# Designing a minibinder for a DUF6036 domain-containing protein

The binder in this tutorial covers an exposed strand edge on its target, a neighboring hydrophobic patch and a rim of charged side chains. The target is a DUF6036 domain-containing protein from Candidatus Desantisbacteria. However believable they look, the structures and binding effects described here are computed, not measured.

Target sequence: MLLNEHTRLYRALNEHRVKYLVIGGVASIIYGVPRATLDIDILIGDSVLNAQRFLDAIKSIKFGAAFLVTPEKMVKNKVTIFEDYFRVDVFSILKGIDFSLAWENRIAKDIEGTKVNFVSVKDLISSKRATGRKKDKEDVKILKGIYKKRGCKKCQRKKK

Starting binder, 63 residues: PDRPLTRREGRRLGAIFVDIAERIGVLSDEVLRKAEEIADRRVSYQEALRIMERFGIPVPEPQ

Structure prediction before any mutation:
């Protein structure tokens, strides 16, 4: 995992006031799924303003081909894949998640001095259940096992 | 500029196409056929990107 470059990304997103949620494999790892991933999956609020903020953020760190993308196209397309020395998949829509509700239930974690916004475990499971991928079904089983052990009113959703 | 897919690129882009298409709800027999064409390198690099973009999955390419 390219820790320094991931931190630069998250710091830029925060500095530009982007509404974003880390999803997928990185979110699974944070909740204890034992897997490796080189990709970052991000769900953003799908307003043109928020997409523009996202593009400005990644332009500020010179990541990928951001200058080739307009915010209108980013919202219109369901996923935009930015490749550089690692891959960032940016979803404007994801099955099983309503962004507005997921944003309110977000889990903020400090990663090396930078606040990073993650989907809740519940919303992560919902998104993985909505797909037909075998690895998502496997992740759901692991996440449910971990969440069940921690299943109580004091789960890791401190924002509430 | 356009070029043939490498073996690694074909497998990678084909897998990405299916994976993302499934997650965003556009997986279909057509997507599977096109992903196979990409994986088998029966289309060029730029054709693969254009195919994916038609299904809402653009991969902007740096120059």
């Amino acid at each position: 995992m390219l820790l320094n470059e991931h931190t630069r990304l998250y710091r830029a997103l925060n500095e530009h006031r982007v509404k974003y949620l880390v999803i997928g494999g990185v979110a699974s790892i944070i909740y204890g799924v034992p897997r490796a991933t080189l990709d970052i999956d991000i769900l953003i609020g799908d307003s043109v303003l928020n997409a523009q903020r996202f593009l400005d953020a990644i332009k500020s760190i010179k990541f990928g081909a951001a200058f080739l993308v307009t915010p209108e196209k980013m919202v219109k397309n369901k996923v935009t894949i930015f490749e550089d020395y690692f891959r960032v998949d940016v979803f404007s829509i994801l099955k099983g998640i309503d962004f507005s509700l997921a944003w309110e239930n977000r889990i903020a974690k400090d990663i090396e001095g930078t606040k990073v916004n993650f989907v809740s475990v519940k919303d992560l499971i919902s998104s993985k259940r909505a797909t037909g991928r075998k690895k998502d079904k496997e992740d759901v089983k692991i996440l449910k096992g971990i969440y069940k052990k921690r299943g109580c009113k004091k789960c890791q959703r401190k924002k509430k | 500029p356009d070029r043939p897919l490498t073996r690694r690129e074909g497998r990678r882009l084909g897998a990405i196409f299916v994976d993302i298409a499934e997650r965003i709800g556009v997986l279909s027999d057509e997507v599977l056929r096109k992903a196979e064409e990409i994986a088998d390198r029966r289309v060029s690099y730029q054709e693969a990107l254009r195919i994916m973009e038609r299904f809402g999955i653009p991969v902007p390419e740096p120059q």

The binder's first helix rests I20 and I24 on target V79 and F91, while its R12, D19 and R23 form salt bridges with target E83, R133 and D41, respectively. Near the C-terminus, binder G56 through P60 run alongside the target strand that carries V79 and I81. Each round mutates the template, meaning the best design so far.

## Round 1

Q: What do G25->A and V26->E do in the loop after the first helix?

A: The pair is predicted to be harmful. Binder G25 grazes target K95 and V26 leans on target K78, but the variant cannot be placed reliably. Lost glycine flexibility or lost valine packing could be responsible.

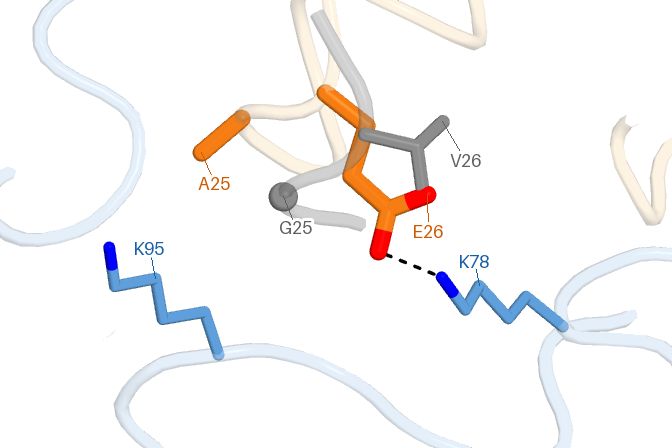
G25->A and V26->E are shown near target K78 and K95, with old side chains gray, new ones orange and target residues blue. These views use one predicted model apiece and draw its polar contacts as dashes; the text counts only contacts that most of the models share.

## Round 2

Q: How does the binder fare with E22->K, G56->N and E61->K?

A: Together they are predicted to be harmful. In the template, E22 touches target R133, the G56 backbone hydrogen-bonds to target K78 and V79, and E61 is peripheral. The variant's position is uncertain, so its contacts cannot identify a culprit.

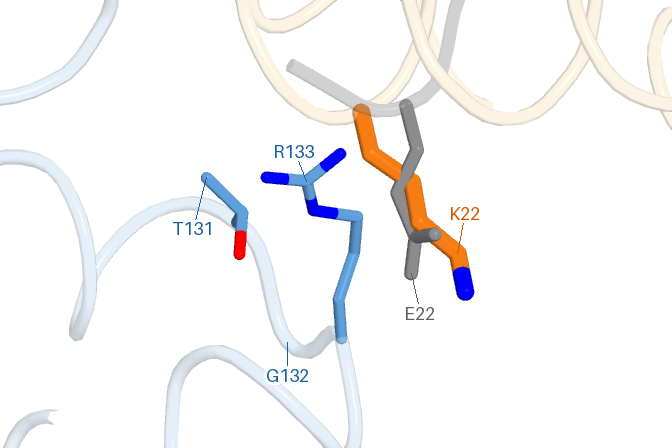
E22->K is shown with target T131, G132 and R133.

## Round 3

Q: What about E22->Q and R23->Y in the first helix, with I57->V in the strand?

A: This set is predicted to be very harmful, and no dependable binding arrangement emerges. Tyrosine cannot reproduce the salt bridge from binder R23 to target D41, and valine offers target I81 less surface than I57 does. Either may matter, as may the change beside target R133.

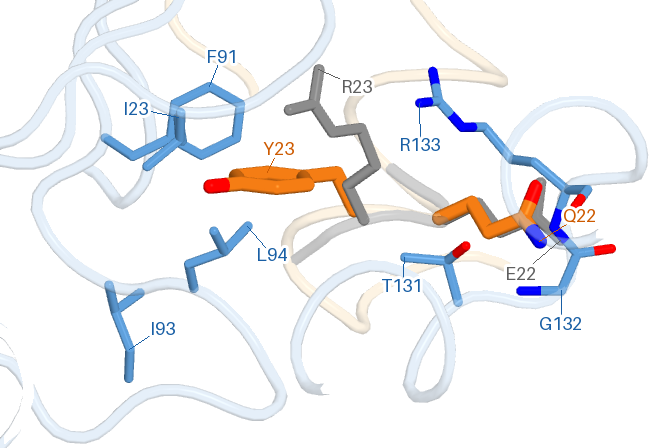
R23->Y and E22->Q are overlaid on the template's pose near target F91, T131 and R133.

## Round 4

Q: Does P62->L, in the binder's tail, make a difference?

A: It is predicted to be harmless but brings no gain, so the template stays. Proline touches target A65, whereas leucine lies against target E83, apparently an even trade.

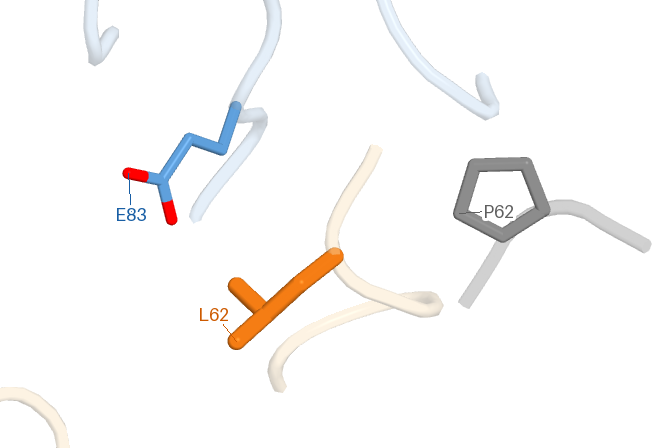
P62->L is shown beside target E83, with the old binder overlaid on the new pose.

## Round 5

Q: What follows from R23->D, E53->Q and I57->L?

A: The combination is predicted to be harmful, and it leaves the binder's placement unresolved. Aspartate puts a negative charge where binder R23 pairs with target D41, and is too short to cover target F91 in the same way. That is a plausible cause, though the third-helix and strand mutations may contribute.

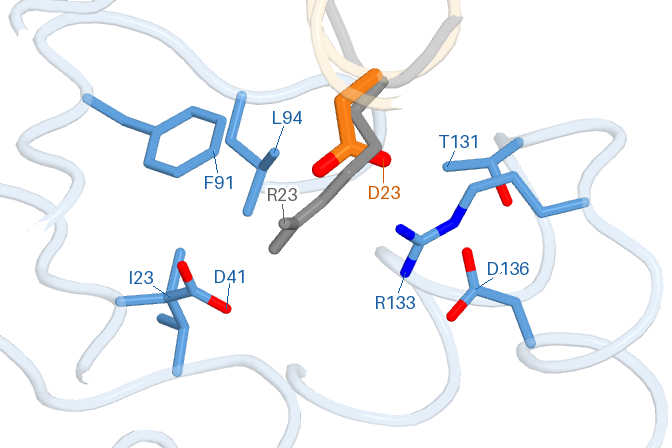
R23->D is overlaid on the template's pose among target D41, F91, R133 and D136.

## Round 6

Q: What happens when I20->M and I24->V, in the first helix, accompany P62->L?

A: The trio is predicted to be very helpful and becomes the template. Binder M20 keeps target V79 and F91 and also reaches D89, while V24 retains target K78, V79 and F91. Binder L62 now meets target F67 and L68, and I57 shifts from target I81 to V79.

Flexible methionine beside a smaller valine may fit the hydrophobic patch better. Since P62->L alone is neutral, the helix mutations probably matter, separately or in concert with it.

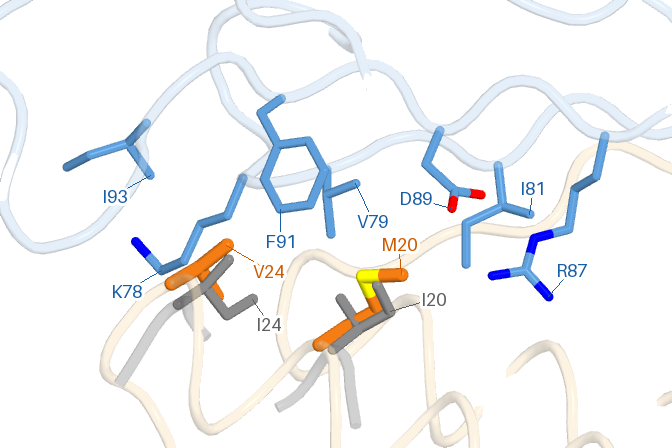
I20->M and I24->V are shown with target K78, V79, D89 and F91.

## Round 7

Q: What is the effect of F55->Q in the third helix?

A: This mutation is predicted to be harmful. Both side chains only brush target K78, although binder E22 loses contact with target T131. The contacts explain little; perhaps phenylalanine supports the binder's own fold.

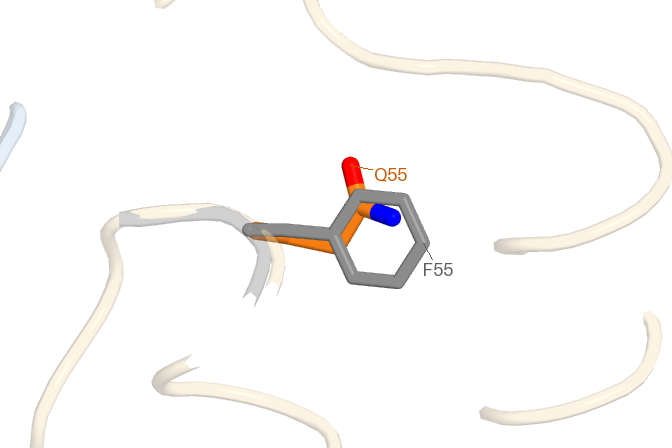
F55->Q is shown with no target residue near enough to draw.

## Round 8

Q: How does the strand respond to P58->A?

A: Alanine is predicted to be helpful and is carried forward. It preserves the packing on target N77 and T80 and the backbone bond to target I81, and adds a backbone bond to target V79. Proline lacks an amide hydrogen, so replacing it probably improves the strand pairing. Binder E53 also gains a hydrogen bond to target N77.

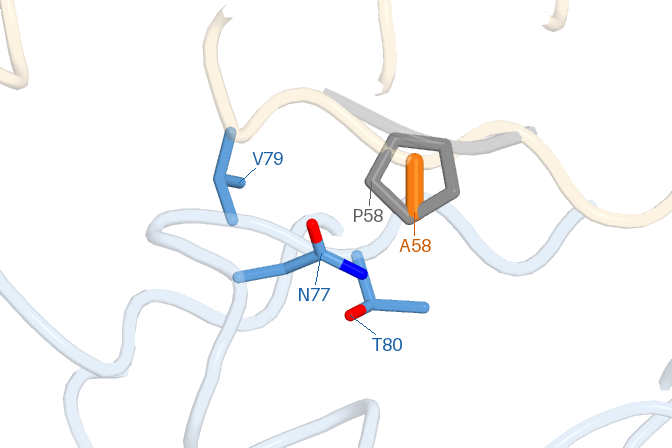
P58->A is shown beside target N77, V79 and T80.

## Round 9

Q: Where do E22->G, E53->F and Q63->N lead?

A: They are predicted to be very harmful. Binder G22 gives up glutamate's hydrogen bond to the target G132 backbone, F53 loses the salt bridge to target K73 and the hydrogen bond to N77, and N63 lets go of target E83. These scattered polar losses may add up, and glycine may also loosen the helix.

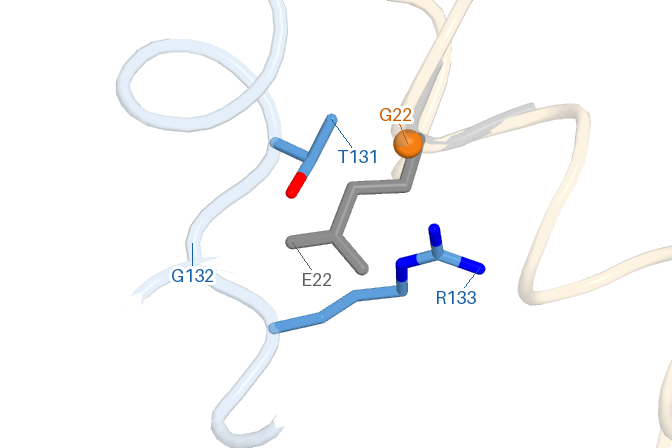
E22->G is shown with target T131, G132 and R133.

## Round 10

Q: What comes of R12->S, I16->F and V59->M?

A: The result is predicted to be harmful. Binder F16 adds target I81 to its contact with R87, and M59 touches target I81 as valine does. Binder S12, however, loses the salt bridge to target E83, which may outweigh the added packing.

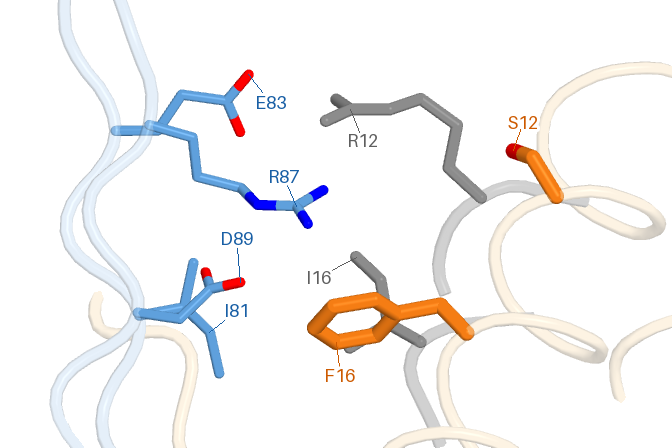
I16->F and R12->S are shown with target I81, E83, R87 and D89.

## Round 11

Q: How do M20->K, V24->T and P60->I compare with the template?

A: On balance they are predicted to be harmless, without an advantage, and are not kept. Binder K20 forms a salt bridge with target D89 but approaches the positive target R87, while T24 trades target V79 for I93. Binder I60 gains backbone bonds to target I81 and E83. Gains along the strand may offset costs in the helix.

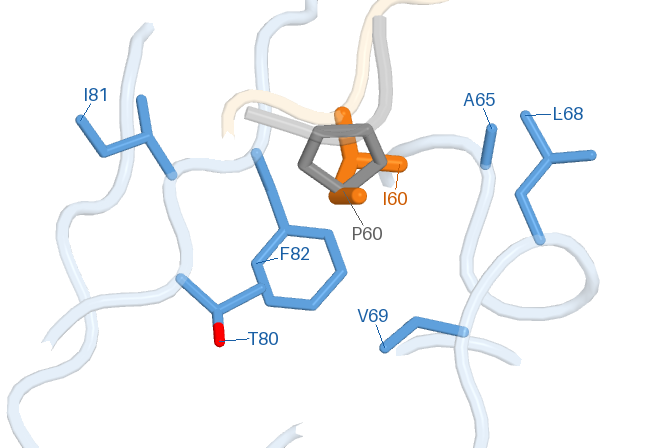
P60->I is shown with target A65, L68, T80, I81 and F82.

## Round 12

Q: What if E22->K is paired with P60->M?

A: This pair is predicted to be helpful and joins the template. Binder M60 keeps proline's contacts with target L68, V69 and T80, adds F82, and bonds through its backbone to target I81 and E83. Binder K22 moves from target T131 and G132 to R133. Freeing another backbone amide while extending the hydrophobic packing is an appealing explanation, but neither mutation is tested alone.

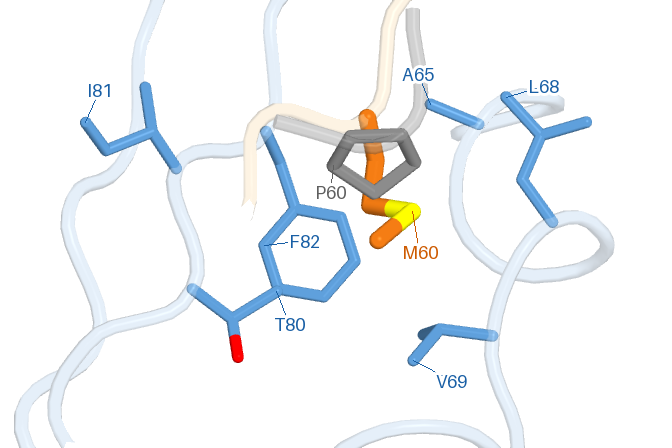
P60->M is shown with target L68, V69, T80, I81 and F82.

## Round 13

Q: What do I57->Y and A58->I do in the strand?

A: They are predicted to be very harmful. Binder Y57 adds target K78, and I58 adds target K73 and N77 with its backbone bonds intact. Elsewhere, binder E53 loses its hydrogen bond to target N77, and M20 loses target I81 and D89. The extra bulk may nudge the binder out of its fit.

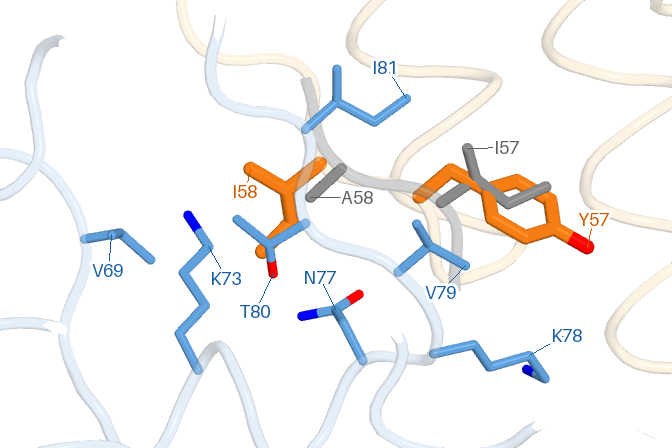
A58->I and I57->Y are shown with target K73, N77, K78 and V79.

## Round 14

Q: What does E53->Q do by itself?

A: Glutamine is predicted to be harmless, though no better, so the template keeps E53. The hydrogen bond to target N77 survives while the salt bridge to target K73 disappears, suggesting that this charge pair is dispensable.

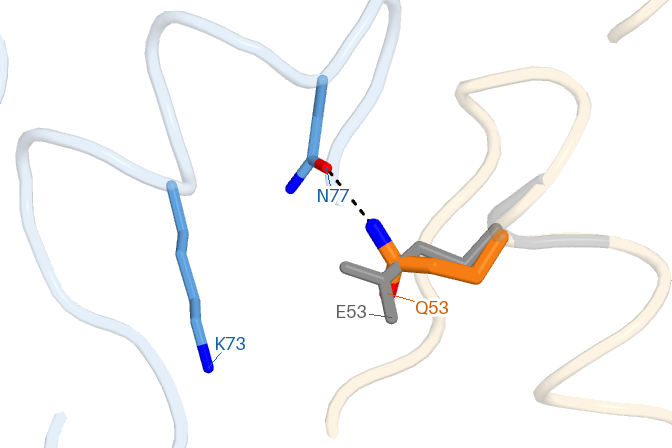
E53->Q is shown beside target K73 and N77.

## Round 15

Q: How do I57->S, A58->L and L62->N turn out?

A: As a group they are predicted to be very harmful. Binder S57 scarcely reaches target V79, and V24 loses that contact too. Binder L58 extends to target K73 and N77, while N62 exchanges target A65 and L68 for hydrogen bonds with E83 and D84. The new polar contacts seem unable to repay lost hydrophobic packing or possible crowding at position 58.

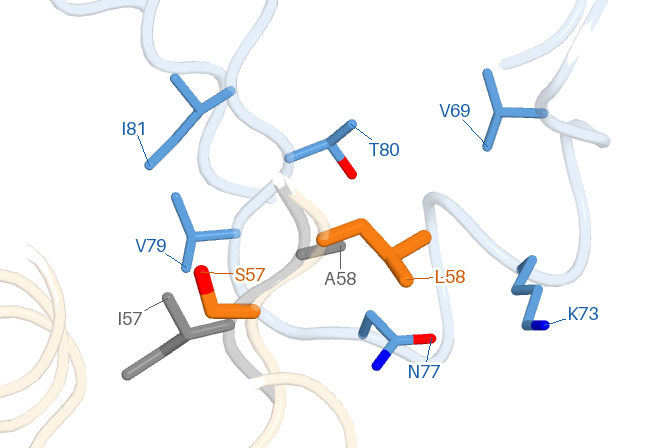
A58->L and I57->S are shown with target K73, N77, V79 and T80.

## Round 16

Q: Do R12->K and E61->R change anything?

A: The pair is predicted to be harmless, with no real benefit, and the template stands. Binder K12 maintains the salt bridge to target E83, and R61 rests on that residue as glutamate does. Either positive side chain appears to serve at position 12.

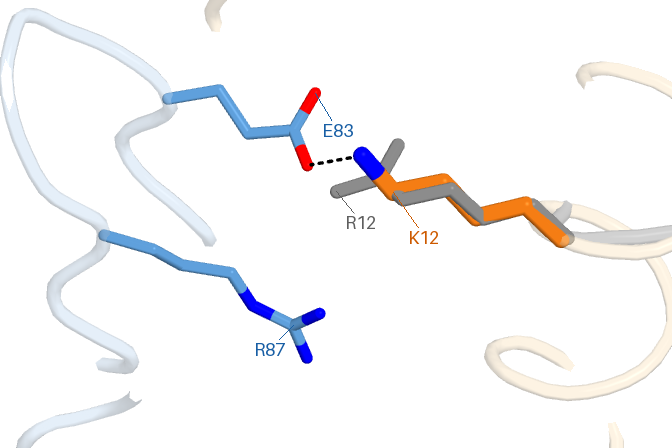
R12->K is shown with target E83 and R87.

## Round 17

Q: What is the outcome of M60->S in the strand?

A: Serine is predicted to be very harmful, and the variant has no trustworthy placement. Its backbone could still donate a hydrogen bond, but its small polar side chain cannot replace methionine against target L68, V69, T80 and F82. Nonpolar packing, which proline and isoleucine also supply, therefore seems important here.

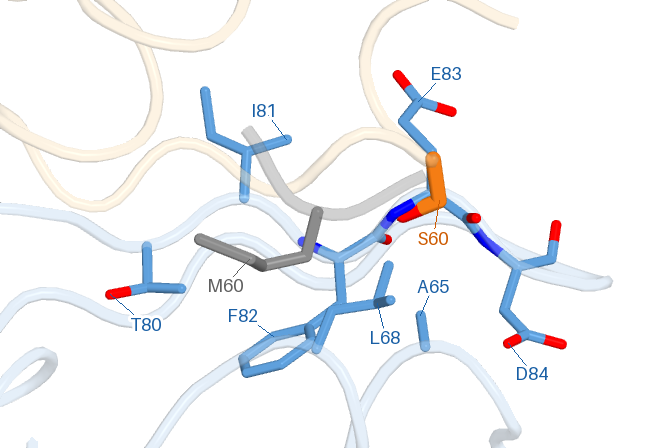
M60->S is overlaid on the template's pose near target L68, T80, F82 and E83.

## What this target wants from a binder

The best design is the template from round 12, carrying I20->M, E22->K, I24->V, P58->A, P60->M and P62->L. It is predicted to be far better than the start, and its interface is modelled with confidence.

Final binder: PDRPLTRREGRRLGAIFVDMAKRVGVLSDEVLRKAEEIADRRVSYQEALRIMERFGIAVMELQ

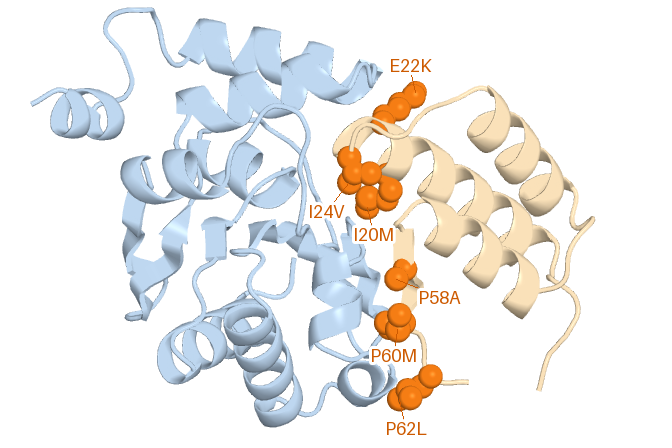
The final complex is shown with the target pale blue, the binder pale orange and side chains that differ from the start as orange spheres.

The predictions favor a binder that pairs its backbone with target K78, V79, I81 and E83, using G56 and free amides at positions 58 and 60. Binder position 58 does best with small alanine, whereas position 60 appears to need a hydrophobic side chain, such as methionine, against target L68, V69 and F82. Isoleucine is the safest choice at binder position 57, although its replacements are only tested alongside other mutations.

In the first helix, the favored design covers target V79 and F91 with nonpolar M20 and V24. Around that patch, it keeps binder R23 opposite target D41, a positive residue at position 12 opposite target E83, and a hydrogen-bonding residue at position 53 beside target N77.

The predictions argue most directly against serine at binder position 60 and glutamine in place of F55. With less certainty, because those mutations come in groups, they also discourage adding bulk at positions 57 and 58, replacing R23, altering the G25 and V26 loop, and stripping several polar contacts from the rim at once.